This document concerns the nucleotidyltransferase family protein from Halomonas.

Target sequence: MAALAMPFETITVLVLAAGQSRRFGSDKRLAELPGRGTLLAATLATLRPHFRDIRVVIGSDDDAATLGIPADIVTLANPDAQRGMGTSLAVGMHALSQASRARAVAIMLGDMPWIRDATFMAVAQRAGEALIVRPTFQGEGGHPVVFGRQFWPALCRLDGDGGARHLLLDNPAACIEIATADPGVLKDVDEPDALEPT
Starting binder sequence: VDDDDSEAFDIDDDEVTITADRSDDGDSITFDAIYKTEDGEEYTVDDETIPNGNFYEVELDDNTALDFYASDGKIDAVVVRRIQ

Folding the sequences together gives this model.
Amino acid sequence: MAALAMPFETITVLVLAAGQSRRFGSDKRLAELPGRGTLLAATLATLRPHFRDIRVVIGSDDDAATLGIPADIVTLANPDAQRGMGTSLAVGMHALSQASRARAVAIMLGDMPWIRDATFMAVAQRAGEALIVRPTFQGEGGHPVVFGRQFWPALCRLDGDGGARHLLLDNPAACIEIATADPGVLKDVDEPDALEPT
Amino acid sequence: VDDDDSEAFDIDDDEVTITADRSDDGDSITFDAIYKTEDGEEYTVDDETIPNGNFYEVELDDNTALDFYASDGKIDAVVVRRIQ
């Protein structure tokens, strides 16, 4: 029983990279991963082979070139980033809703460079305009979370530090979980020792 | 690459083994696999062929399916899709 995949071209990636480095001690977006450049650049490099439309939300005082964001990747400024990740998501979604014809949005964090190619393929294969798709590892929900276009109005209205979690809880019939063998779907960088090879 | 390597790995508490795979002329992958649940159930895939860049699905129950992804001349990934 084969299902037709949603083309990657119809999915926009929104990378949330305006967050504070509260526990890291410095700007973690610029932290180096050996052989892979900066944390943010390495995260973007995992996305570029798959997605054609990648947009990065940064703070209004950030400089994209300084952060290592390639010039051909659209950046969006969030002046309210200190109020929580929900404001960055809303800023990005307002921009997408006005200009994009994409059928879904994949929400990514800017500090997750270990997600495998197969995970991106699997979540894209199951994306749909009325669906929310996320990968899991060992029962825990991870990233990217792919929201079909029907959920974009709700994403535009988000504020606060909680992000989009309540959309998942409020719409269980629309949720598809993809259990993977990929621990990278949970692996972010909150402290400097998370940069070390294991 | 035409490689018939066997491999085993876990998805959560379940185990999947690709017991043979091969690329037929670069356009498709033919494979055998065994999926064993932690509860002792076993599902097999016997000599199935899928186009490169596509996947093969086995329904485990009404809300759960096992997907085998074909890429780069082999079965590249296996995932479990769950719906609510």

The structures and binding effects described here are all computed estimates, and only experiments could confirm them.

The first round makes two substitutions in the binder's strand 7: A77L, which enlarges a small side chain, and V79A, which trims a larger one. What happens to predicted binding? The predicted effect is strongly negative, so the parent sequence stays as it is. Binder V79 had been packing against A122, I178 and T180 of the target, while A77 only grazed A118. With both changes, no reliable placement emerges. Alanine offers less greasy surface than valine, which may contribute, though the pair cannot be separated.

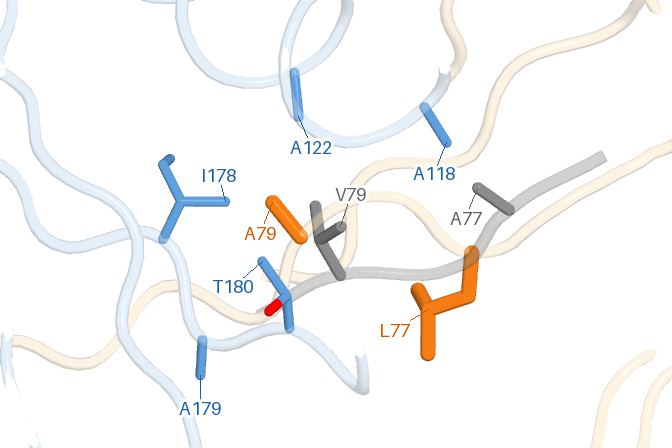
Binder substitutions V79A and A77L, laid onto the earlier design's pose, with the old side chains in gray, the new ones in orange and target residues A118, A122, I178, A179 and T180 in blue. In every panel, a dashed line is a polar contact in that particular model; the description keeps to bonds found in a majority of the models.

Next come V80F, in the middle of strand 7, and Q84R, at the binder's C-terminal end. Does a bulky aromatic or an added positive charge help? Together their predicted effect is strongly negative, and neither is kept. V80 had paired backbone to backbone with target A179, and Q84 had rested against P172; the variant gives no dependable pose. Because a backbone bond does not depend directly on the side chain, the lost contacts do not really explain the result.

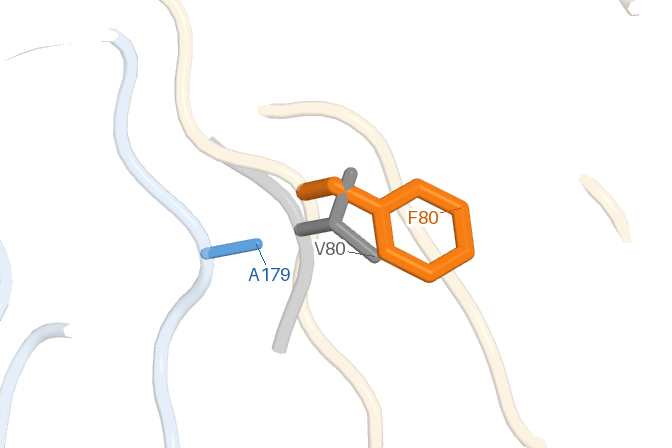
Binder substitution V80F beside target residue A179.

What if charge is preserved but side-chain shape changes? This round tests E57D in strand 5 and R82K in strand 7. The answer is a strongly negative predicted effect, leaving the parent sequence unchanged. E57 had formed a salt bridge with target R126, and R82 a backbone pairing with target E177. Neither survives in a trustworthy model. Aspartate is shorter than glutamate, so it may reach R126 less well, but R82K could also be responsible.

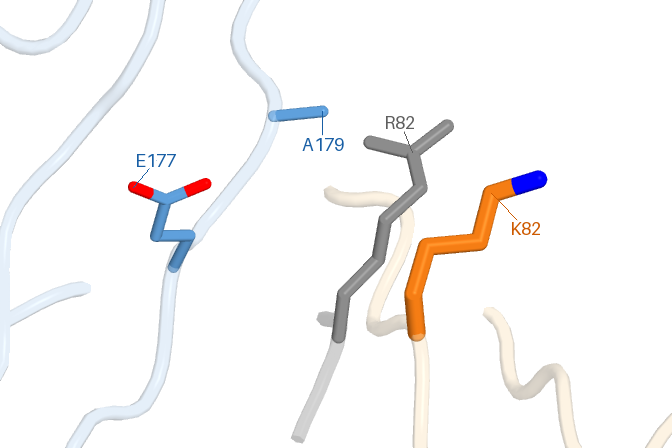
Binder substitution R82K near target residues E177 and A179.

Two acids near the start of the binder are now altered: D10E in strand 1 and D12S in the loop after it. Is the lengthened acid or the lost charge tolerated? Not in this combination: the predicted effect is strongly negative, and the parent sequence remains. D10 had made only slight contact with target A181, whereas the D12 side chain had hydrogen-bonded to the backbone of Q138. The new arrangement is too uncertain to interpret. Serine is smaller and uncharged, so it may hold Q138 less well.

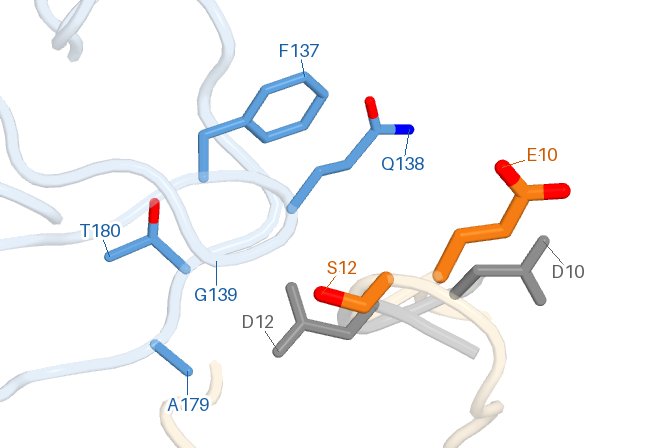
Binder substitutions D12S and D10E, laid onto the earlier design's pose, near target residues F137, Q138, G139, A179 and T180.

Would V80L, a greasy replacement in strand 7, work alongside Q84W, a large aromatic at the C-terminal end? The predicted effect is again strongly negative, and both are dropped. The original V80 pairs through its backbone with target A179, and Q84 packs against P172. The prediction finds no settled way to place the variant, and the original contacts leave the cause open.

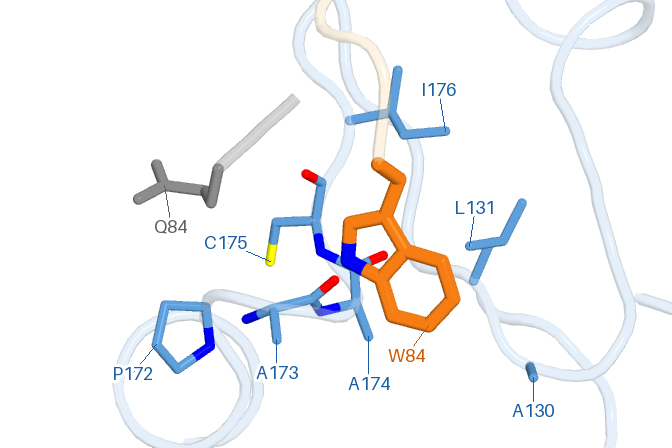
Binder substitution Q84W, laid onto the earlier design's pose, near target residues A130, L131, P172, A173, A174, C175 and I176.

D12S returns, this time with I83R near the C-terminus. Can a positive charge replace a greasy side chain there? The predicted effect is plainly negative, though less severe than in the rounds before it, and the parent sequence is retained. I83 had packed against target I176, and D12 had bonded to the Q138 backbone; the variant's pose cannot be relied on. A charged arginine is probably a poor match for greasy I176, but D12S may share the cost.

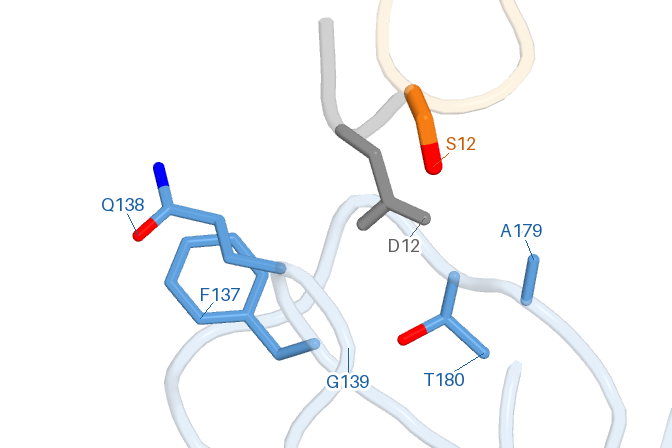
Binder substitution D12S near target residues F137, Q138, G139, A179 and T180.

How much do I11V, a slight trim in strand 1, and R82L, a charge removal in strand 7, matter? A great deal as a pair: the predicted effect is strongly negative, and neither is carried forward. I11 had packed on target A179, while R82 had paired through its backbone with E177. The variant yields no convincing pose. Valine is still greasy and the R82 bond came from the backbone, so these contacts do not account for the size of the drop.

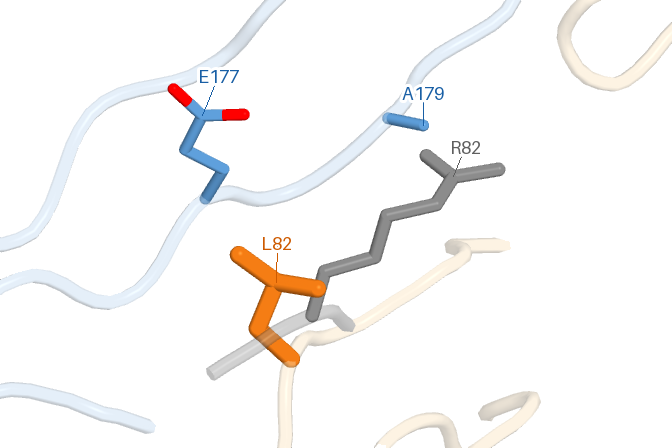
Binder substitution R82L, laid onto the earlier design's pose, near target residues E177 and A179.

Now S71V puts a greasy side chain in strand 6, and I83L exchanges one greasy side chain for another. Better or worse? The predicted effect is positive, and both substitutions enter the parent sequence. S71 had only skimmed target M121, but V71 packs against it; L83 keeps the packing on I176 that I83 had. The added greasy contact with M121 is a plausible reason, although the two changes were not tested apart.

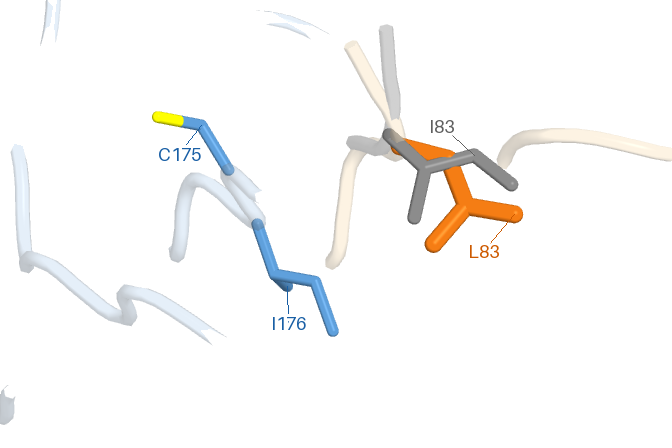
Binder substitution I83L near target residues C175 and I176.

Can residues with no steady target contact matter? N52E sits in a loop and V58I in strand 5. The predicted effect is strongly positive, and both join the parent sequence. E52 merely brushes target M1, and I58 still touches nothing steadily. Elsewhere, V71 adds packing on D117, D76 reaches A118, and V78 packs on A122 while V79 gives up A122, I178 and T180. This rearrangement may matter more than the new side chains' own contacts, but the contacts do not show what drives it.

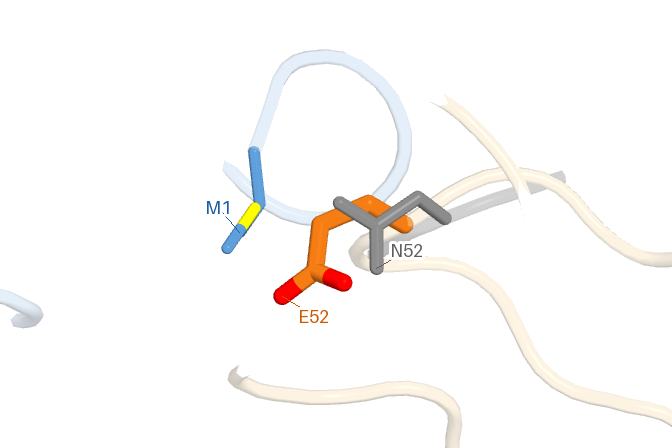
Binder substitution N52E near target residue M1.

This round pairs I29V, in strand 3 and away from the target, with F55P in strand 5. Can the strand accept proline? The predicted effect is strongly negative, and the parent sequence stands. F55 had packed on target Q125, while I29 had no steady contact; now the complex has no dependable model. Proline often disrupts strands, which may be the problem here.

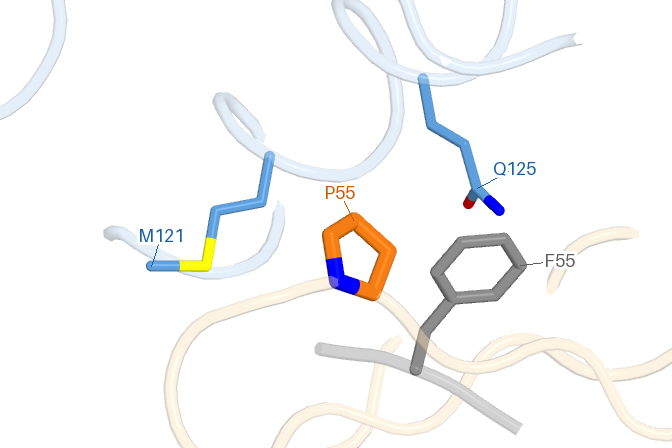
Binder substitution F55P near target residues M121 and Q125.

Does F55P fare better beside R22L, a strand 2 change that removes a charge away from the target? No: the predicted effect is strongly negative, and both are discarded. P55 still packs on target Q125, yet the binder's pose shifts. D12 loses its bond to the Q138 backbone, R82 its packing on I176, and L83 its backbone pairing with C175. Proline's poor fit in strands could again contribute, though R22L is not excluded.

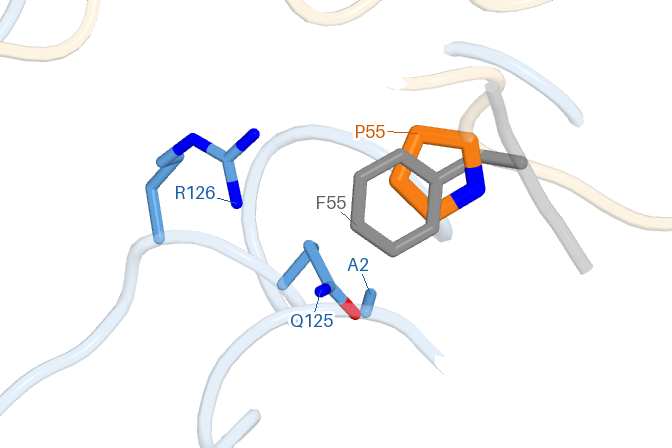
Binder substitution F55P near target residues A2, Q125 and R126.

What follows from neutralizing one acid with D72N, in a loop, and replacing another with an aromatic, D76Y, in strand 7? The predicted effect is close to neutral, so the parent sequence is kept. N72 gains a hydrogen bond to target D117, and Q84 now packs on A173. Y76 keeps D76's packing on A118 but loses its salt bridge with R116. The lost charge pairing may offset the gains.

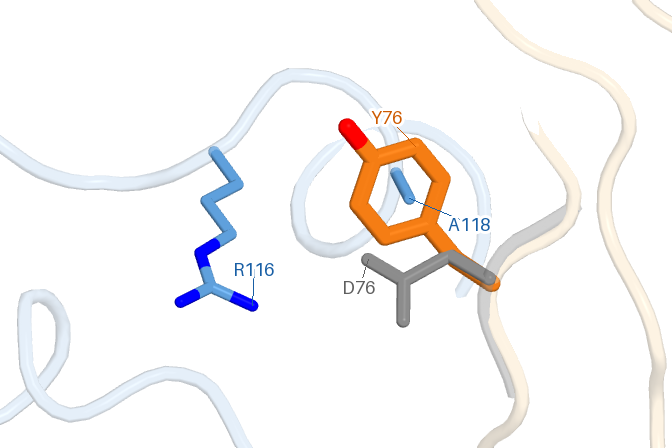
Binder substitution D76Y near target residues R116 and A118.

Is a longer acid at the Q138 loop, D12E, useful alongside a larger greasy side chain in strand 7, V78F? There is essentially no predicted effect, and neither is adopted. E12 packs on target Q138 instead of bonding to its backbone. F78 keeps V78's contacts with A122, I178 and T180 and adds A118 and T119, while V71 loses D117. Broader packing may be balanced by these losses.

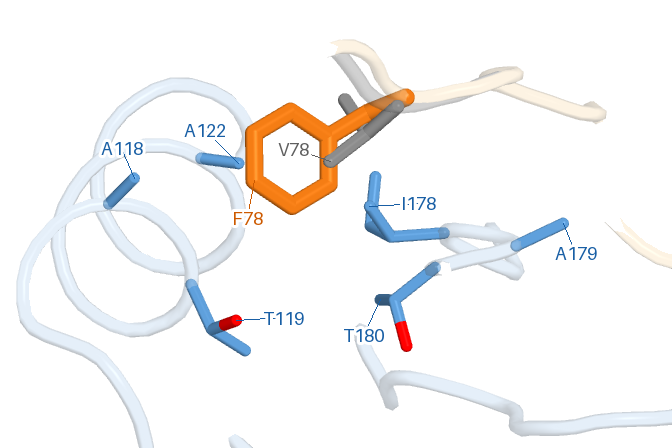
Binder substitution V78F near target residues A118, T119, A122, I178, A179 and T180.

Suppose D12W brings a large aromatic to the loop while F55S removes one from strand 5. Is that a good trade? The predicted effect is plainly negative, and the parent sequence holds. W12 packs on target A179 but gives up D12's bond to the Q138 backbone. S55 hydrogen-bonds to Q125 where F55 had packed, and Y69 also bonds to and packs on Q125. Losing D12's polar contact may outweigh these gains, but the two changes remain entangled.

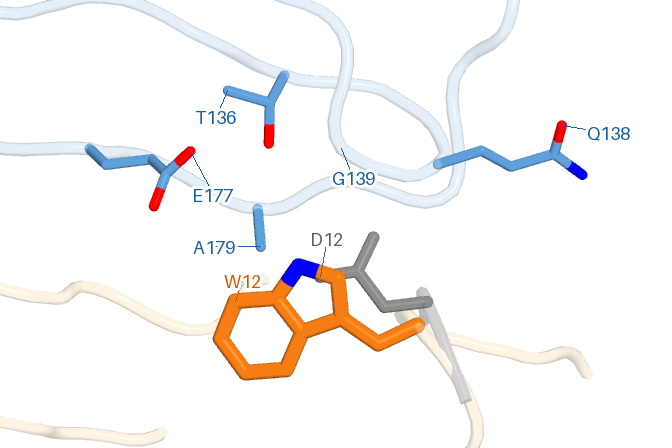
Binder substitution D12W near target residues T136, Q138, G139, E177 and A179.

Finally, D12M and E57Y remove two negative charges, one in the loop and one in strand 5. Can greasy or aromatic side chains stand in? The predicted effect is strongly negative, and neither is retained. D12 had bonded to the target's Q138 backbone and E57 had formed a salt bridge with R126; the variant has no trustworthy pose. Tyrosine carries no negative charge to pair with R126, a likely part of the cost.

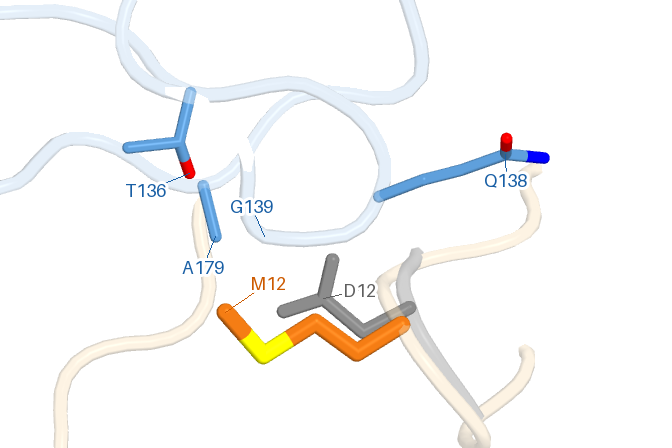
Binder substitution D12M, laid onto the earlier design's pose, near target residues T136, Q138, G139 and A179.

The overall best is therefore the starting design with S71V, I83L, N52E and V58I. Its predicted effect relative to the start is strongly positive.

Final binder sequence: VDDDDSEAFDIDDDEVTITADRSDDGDSITFDAIYKTEDGEEYTVDDETIPEGNFYEIELDDNTALDFYAVDGKIDAVVVRRLQ

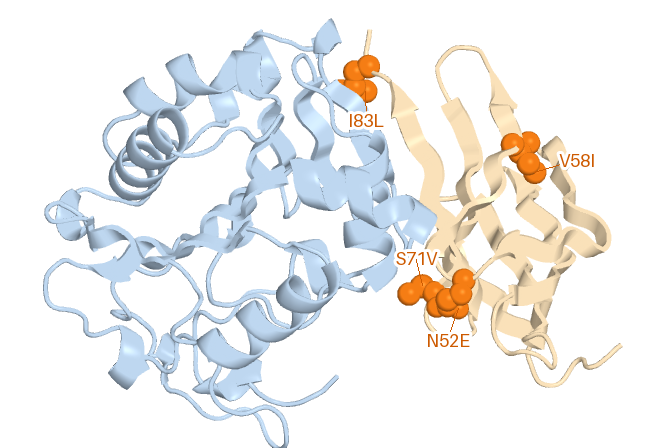
The whole final complex, with the target in pale blue, the binder in pale orange and the side chains that differ from the start as orange spheres.

What does this target want from a binder? The predictions favor acids facing its arginines: binder E57 and D67 pair with R126, and D76 pairs with R116. Both rounds that change E57 score poorly, but always with a partner change; D76Y is roughly neutral in its pair, so that position looks more forgiving.

Greasy side chains suit the surface around A118, M121, A122, I178 and A179, where binder V71, Y69, V78 and I11 sit. Position 78 may accept something larger, while a charge at position 83, near I176 and C175, looks risky. At position 12, a side chain that can hydrogen-bond to the Q138 backbone is favored: aspartate does this, glutamate comes out even in its pair, and serine, tryptophan and methionine all appear in losing pairs.

Strand 7 also needs to lie alongside the target, with V79, R81 and L83 pairing through their backbones with A179, E177 and C175. Changes at positions 80 and 82 score badly, but they were tried before the strand's contacts rearranged, so that lesson is tentative. Keep F55 in strand 5, and avoid proline there above all: both pairs containing it are strongly negative.